Mutating a nanobody against a bacterial acylphosphatase

Target, acylphosphatase: MKKRVHVFYSGRVQGVGFRMMAEETAHTLGVVGWVKNLRDRRVELVAEGEDGTLREFLDALHAGAMKNFIQQVEVSWSNASDTFNEFEIRYS

Starting nanobody, numbered sequentially along the chain: EVQLVESGGGLVQAGGSLRLSCVASGITISTLLMAWYRQPPGNERDWVATIGLRRTEYADSVKGRFTVSRDNAKNTLYLQMNSLEPEDTATYYCWDINNDIWGQGTLVTVSS

Here is the predicted structure of the unmutated complex.
């Protein structure tokens, strides 16, 4: 069953290439959704996929090369909306 | 052993251009997520640009002036810097994000 994860990242997460890392990781794992910078300096991410795949996706982001830029992570899980066809970087 | 070596830095007048190279050994860069960072004197390392398989992204301060590319045959990442300003003075580093490996850096000094 497909799940949805909604994530907020705090720390030195903007202007460090974090969104591109998320995009590349999502394409590698077959995860769909989006990532964007927020005006309050956080990064917001929504991802959908199989439960195990989403856990692998989050593990890769959180344990990866940019782990020292991340200070706080807020994660919420729900059922997938099945409205995404790709993973994209949003600018608004 | 994986190694990244930057070169091409130097002294240039404002408005000038330089091309930096980052030669990789021990790894093939064609499919990697790679970045350029810079460290101005007395400051933290700042992101400049990231190149991946699908896209290249630039910091706002360098958009339109800097271009990242790679030459897979030479296993080399490039940073073409045009319209240089004194604020671009920094040590420039390449970073292999996938393997978390940094080069040792090359100094760029832009004089007014």
């Amino acid at each position: 069953m497909k799940k949805r994860v909604h994530v907020f990242y705090s720390g030195r997460v903007q202007g460090v290439g974090f969104r591109m890392m998320a995009e590349e990781t999502a394409h590698t794992l077959g995860v769909v959704g989006w990532v964007k910078n927020l005006r309050d300096r956080r990064v917001e991410l929504v991802a959908e996929g199989e439960d195990g795949t989403l856990r692998e996706f989050l593990d890769a982001l959180h344990a990866g090369a940019m782990k020292n830029f991340i200070q706080q992570v807020e994660v919420s899980w729900s059922n997938a909306s099945d409205t995404f066809n790709e993973f994209e970087i949003r600018y608004s | 052993e994986v190694q990244l070596v930057e070169s091409g830095g130097g002294l240039v007048q404002a408005g000038g251009s330089l091309r930096l190279s980052c030669v990789a050994s021990g790894i093939t860069i064609s499919t990697l997520l790679m970045a350029w960072y810079r460290q101005p004197p007395g400051n933290e390392r700042d992101w400049v640009a990231t190149i991946g398989l699908r896209r290249t992204e630039y910091a706002d301060s360098v958009k339109g002036r800097f271009t990242v590319s790679r030459d897979n045959a030479k296993n080399t990442l490039y940073l073409q810097m045009n319209s240089l300003e004194p604020e671009d003075t920094a040590t420039y580093y390449c970073w292999d994000i996938n393997n978390d490996i940094w080069g040792q850096g090359t100094l760029v000094t832009v004089s007014s």

All structures and mutation effects here were computed, not measured.

Applied to the starting binder, L33E was predicted to be highly detrimental to binding. Leu33, in CDR1, had rested against target Met20, Met21 and Glu24, and with glutamate the complex could not be placed reliably. A carboxylate probably fitted badly between greasy methionines and another acid.

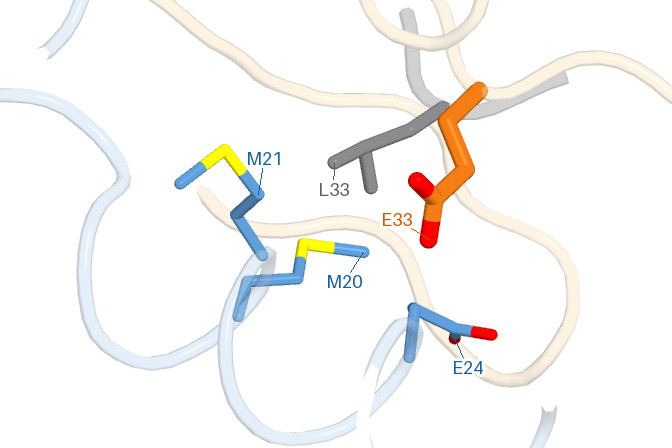
L33E beside target Met20, Met21 and Glu24, with the old side chain gray, the new one orange and target residues blue. Dashes in these pictures mark polar contacts in a single prediction; the text counts only contacts that most of the models share.

The next candidate modeled was L33I with T50S, which appeared to leave binding essentially unaffected. Ile33 kept target Met20 and Met21 but not Glu24, and Ser50 in CDR2 still met Met20. Binder Glu57 gained a salt bridge to target Arg19 while binder Arg54 lost one to Glu23, so gains and losses may have cancelled. The starting design remained the incumbent.

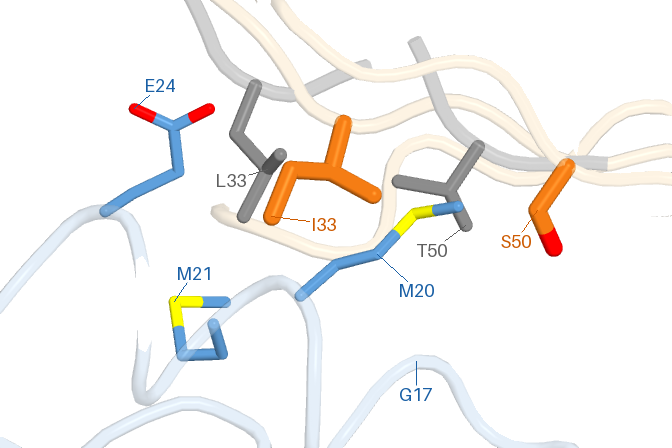
L33I and T50S with target Gly17, Met20, Met21 and Glu24.

Carrying E57D, the binder was about unchanged in predicted binding, and the mutation was set aside. Glu57 in CDR2 had leaned on target Met20 and hydrogen-bonded to Tyr91. The shorter aspartate only grazed them, suggesting that those contacts contributed little.

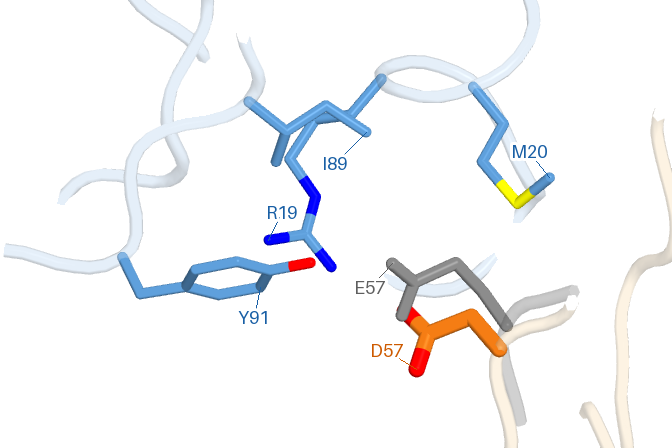
E57D with target Arg19, Met20, Ile89 and Tyr91.

Following L33P, the binder was expected to bind more tightly, and this candidate became the incumbent. Proline gave up target Met20 and Met21 and kept Glu24. Meanwhile binder Trp95 reached Met21, Tyr37 reached Ala65, and Asp46 formed a salt bridge with Arg12, although Trp47 and Arg55 lost some packing. The compact, rigid ring may have let neighboring residues settle more favorably.

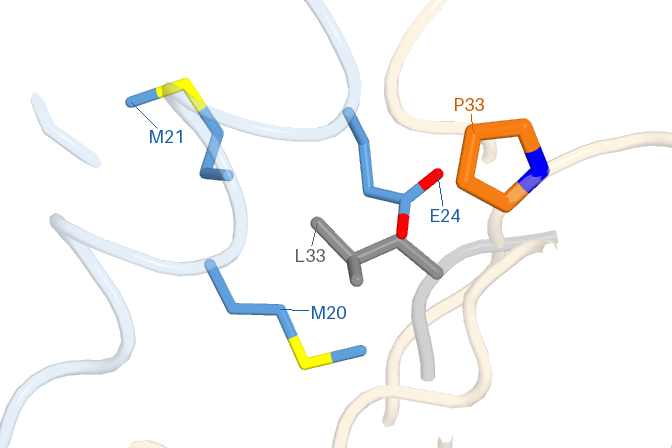
L33P with target Met20, Met21 and Glu24.

With R55K, predicted binding deteriorated sharply versus the incumbent. Arg55 in CDR2 had formed a salt bridge with target Glu23, and the lysine candidate had no dependable docked position. Since the charge was conserved, the reach and broad hydrogen-bonding group of arginine probably mattered.

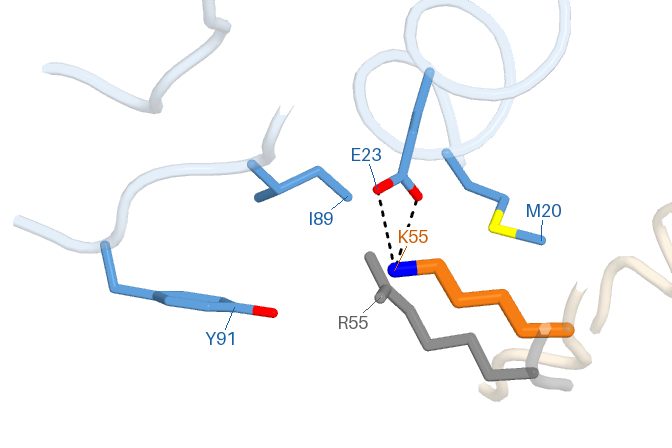
R55K with target Met20, Glu23, Ile89 and Tyr91.

Applied together, E57D and D100R were predicted to be beneficial, and both were carried forward. Asp57 drew back from target Met20. In CDR3, Asp100 had only brushed target Ala63 and Gly64, whereas the longer arginine lay against Ala60. The earlier neutrality of E57D pointed toward D100R as the cause, but D100R was never tested alone.

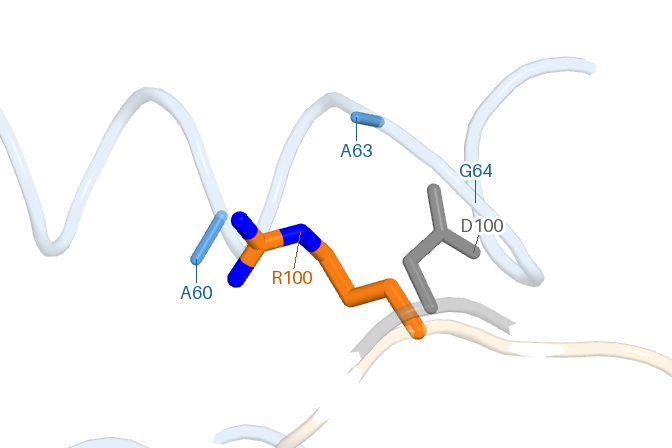
D100R with target Ala60, Ala63 and Gly64.

Modeled next was T50S with G52L, which appeared to impair binding severely. Binder Thr50 had contacted target Met20, and Gly52 in CDR2 had sat just off Met20 and Glu24. No trustworthy complex emerged. Serine had been tolerated in an earlier pair, making crowding by the leucine the likelier cause.

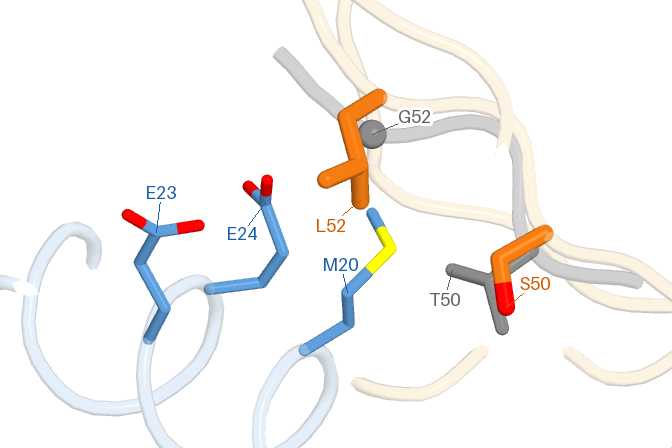
G52L and T50S, laid onto the earlier design's pose, with target Met20, Glu23 and Glu24.

Carrying T50I and R100W, the binder was greatly impaired in predicted binding relative to the incumbent. Ile50 still touched target Met20, but Trp100 lost Ala60 and merely skimmed Asp59 and Ala63. Losing a flexible cation near Asp59 or adding bulk against Met20 could each have hurt, and the pair did not separate them.

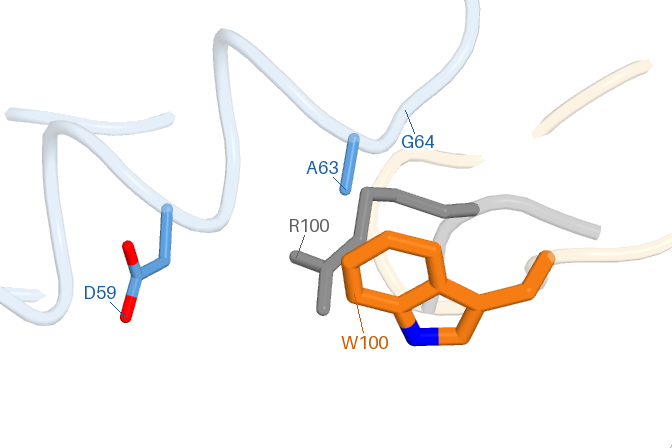
R100W, with the old binder laid onto the new pose, beside target Asp59, Ala63 and Gly64.

Following L53R, the binder was expected to hold the target more tightly, and the candidate took over as incumbent. Leu53 in CDR2 had made a backbone hydrogen bond to target Glu24 and rested on His27. Arginine kept both, packed along Glu24 and added a hydrogen bond to His27. A long, positive hydrogen-bond donor plausibly suited this acidic helix face.

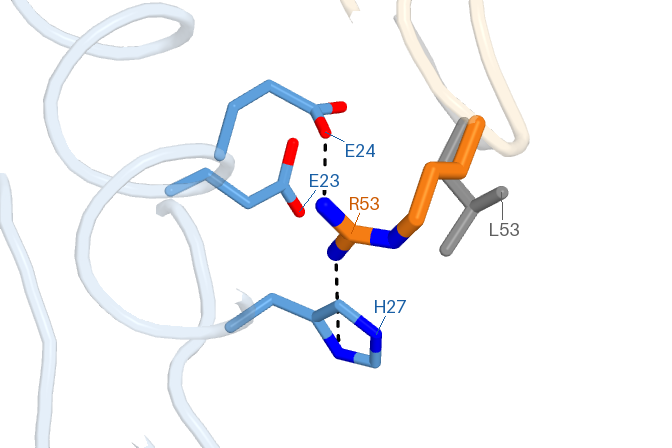
L53R with target Glu23, Glu24 and His27.

With G52L alone, computed binding fell steeply. Where glycine had lightly touched target Met20 and Glu24, leucine again left the complex without a credible arrangement. This mutation was thus damaging without T50S, perhaps because there was no room for a side chain or because the loop needed glycine's backbone freedom.

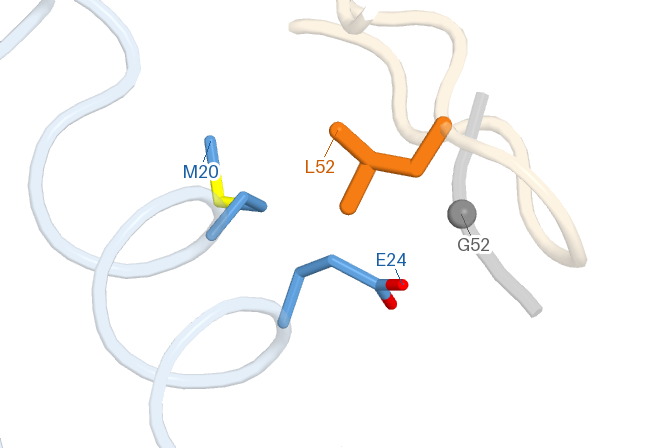
G52L with target Met20 and Glu24.

Applied to the incumbent, R53H was predicted to be neutral and was not adopted. Histidine preserved the backbone bond to target Glu24 and the packing on Glu24 and His27. It also reached Glu23 and traded the hydrogen bond to His27 for one to Glu24. A polar donor lying along the helix apparently served as well as a full positive charge.

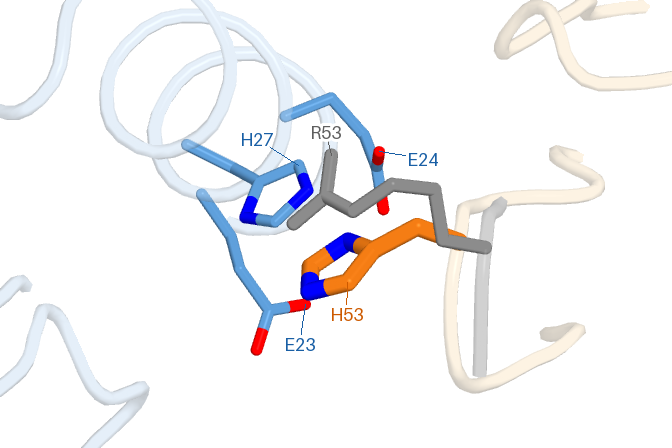
R53H with target Glu23, Glu24 and His27.

The pair modeled next, R53L and D57T, appeared to weaken binding greatly. Leu53 retained only the backbone bond to target Glu24. Thr57 moved against target Met20, while binder Arg55 lost its contact there. The reversion removed arginine's side-chain interactions, though the threonine may have added to the damage.

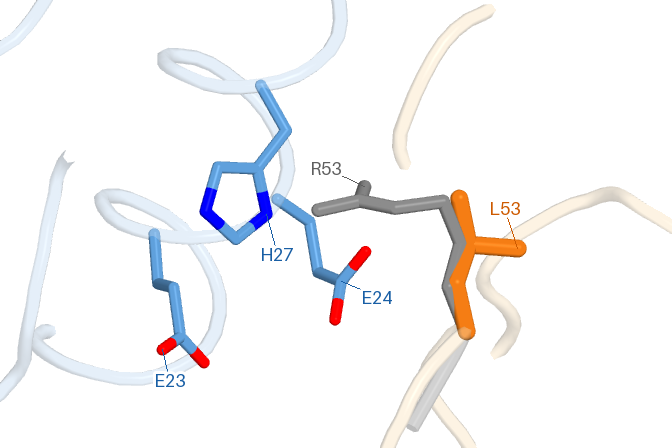
R53L with target Glu23, Glu24 and His27.

Carrying R53M, the binder fell behind the incumbent in predicted binding. Methionine kept the backbone bond to target Glu24 but lost the side-chain contacts with Glu24 and His27. Length and flexibility seemed insufficient without the hydrogen-bonding groups of arginine or histidine.

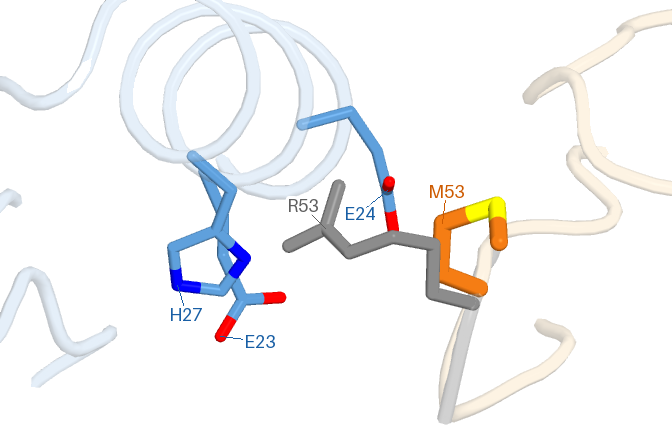
R53M with target Glu23, Glu24 and His27.

Following G52Y, the binder was expected to bind far less tightly. Replacing the glycine beside target Met20 and Glu24 with tyrosine left the docking unresolved, as leucine had. This fitted a lack of space, although no small side chain was tried.

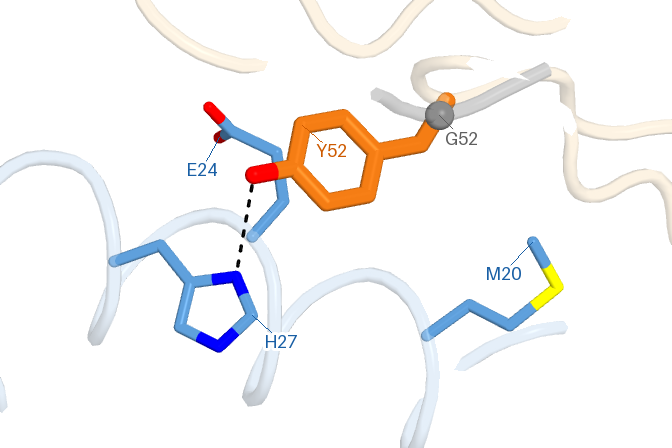
G52Y with target Met20, Glu24 and His27.

With P33N and R54Y, modeled binding declined versus the incumbent. Asn33 touched target Glu24 as proline had. In CDR2, Tyr54 rested on His27 but gave up Arg54's salt bridges to Glu23 and Glu86. The hydrogen bonds from framework Tyr37 and Arg45 to target Val16 and Arg12 also disappeared. The lost charge was a plausible cause, but neither mutation was isolated.

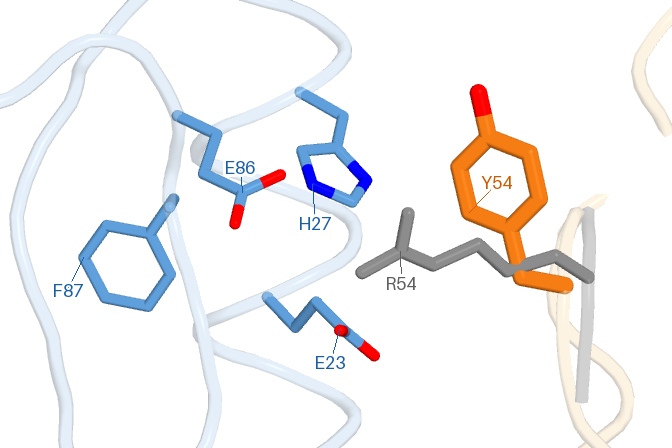
R54Y with target Glu23, His27, Glu86 and Phe87.

Applied jointly, R53E and R55T were predicted to be strongly detrimental. Glu53 lost its hydrogen bonds and hardly met target Glu24, and Thr55 lost the salt bridge to Glu23. Even the unchanged binder Arg54 let go of Glu23 and Glu86. Removing positive charge while adding an acid probably turned the loop against this acidic surface.

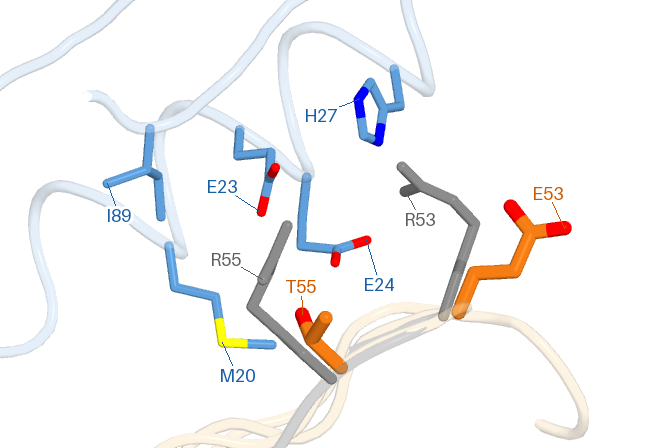
R53E and R55T with target Met20, Glu23, Glu24, His27 and Ile89.

Modeled on its own, N98L appeared to impair binding. Asn98 in CDR3 had both touched and hydrogen-bonded to target Thr28. The similarly sized leucine kept the contact but could not make the bond, which likely explained the decline.

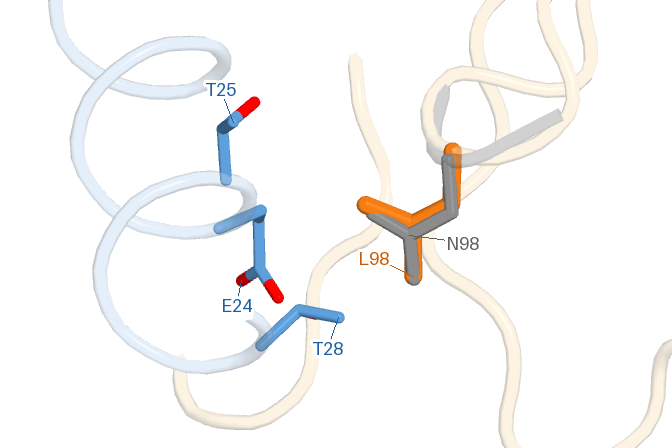
N98L with target Glu24, Thr25 and Thr28.

Carrying I97S, the binder was much poorer than the incumbent in predicted binding. Ile97 in CDR3 had only skirted target Met21, Glu24 and Thr25, and serine made no consistent contact. Such light contacts did not explain so large a loss. Binder Tyr37 also lost target Val16 and Phe69, and Asn98 its packing on Thr28, so the isoleucine may have braced the surrounding interface.

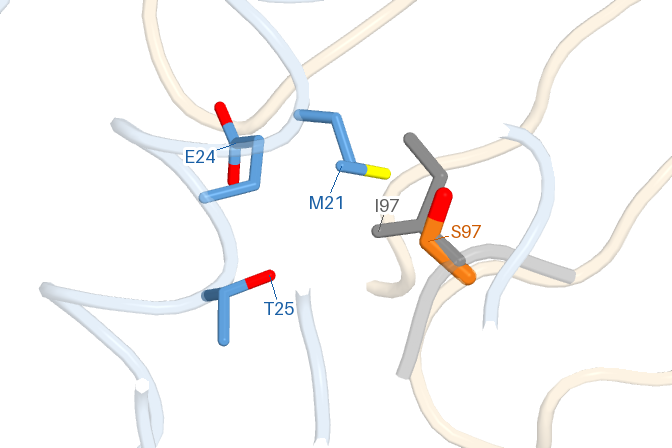
I97S with target Met21, Glu24 and Thr25.

The best design was the incumbent carrying L33P, L53R, E57D and D100R. It had a confidently modeled interface and was predicted to bind far better than the start.

Final sequence: EVQLVESGGGLVQAGGSLRLSCVASGITISTLPMAWYRQPPGNERDWVATIGRRRTDYADSVKGRFTVSRDNAKNTLYLQMNSLEPEDTATYYCWDINNRIWGQGTLVTVSS

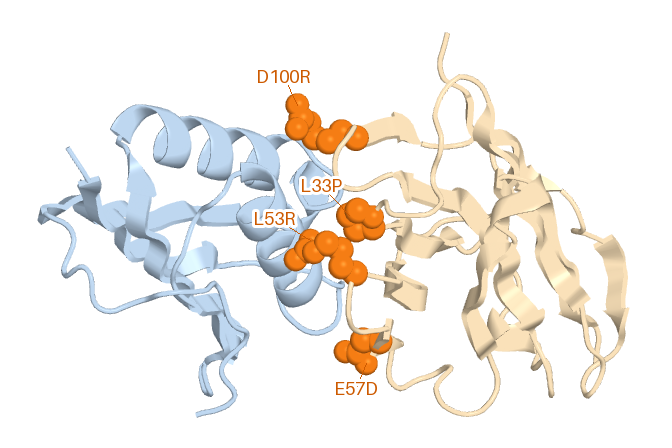
The final complex, with the target pale blue, the binder pale orange and the side chains that differ from the start as orange spheres.

The predictions favored a positive, hydrogen-bonding CDR2 facing the target's Glu23, Glu24, His27 and nearby Glu86. That meant arginine or histidine at binder position 53, arginine rather than lysine at 55, and probably arginine at 54, with glycine kept at 52. They also favored proline at 33, isoleucine at 97, asparagine at 98 to bond with target Thr28, and tentatively arginine at 100 against Ala60. Position 57 accepted either acid.

The rest of the modeled interface came from binder Thr50 on target Met20 and from residues never mutated. Binder Tyr37, Trp47, Trp95 and Trp102 supplied aromatic surface against the target's loops at Gly15 to Gly17 and Gly64 to Ala65, while Arg45 and Asp46 held target Arg12. The predictions disfavored an acid at binder position 33 and probably at 53, bulk at 52, purely hydrophobic side chains at 53 or 98, and a small polar residue at 97.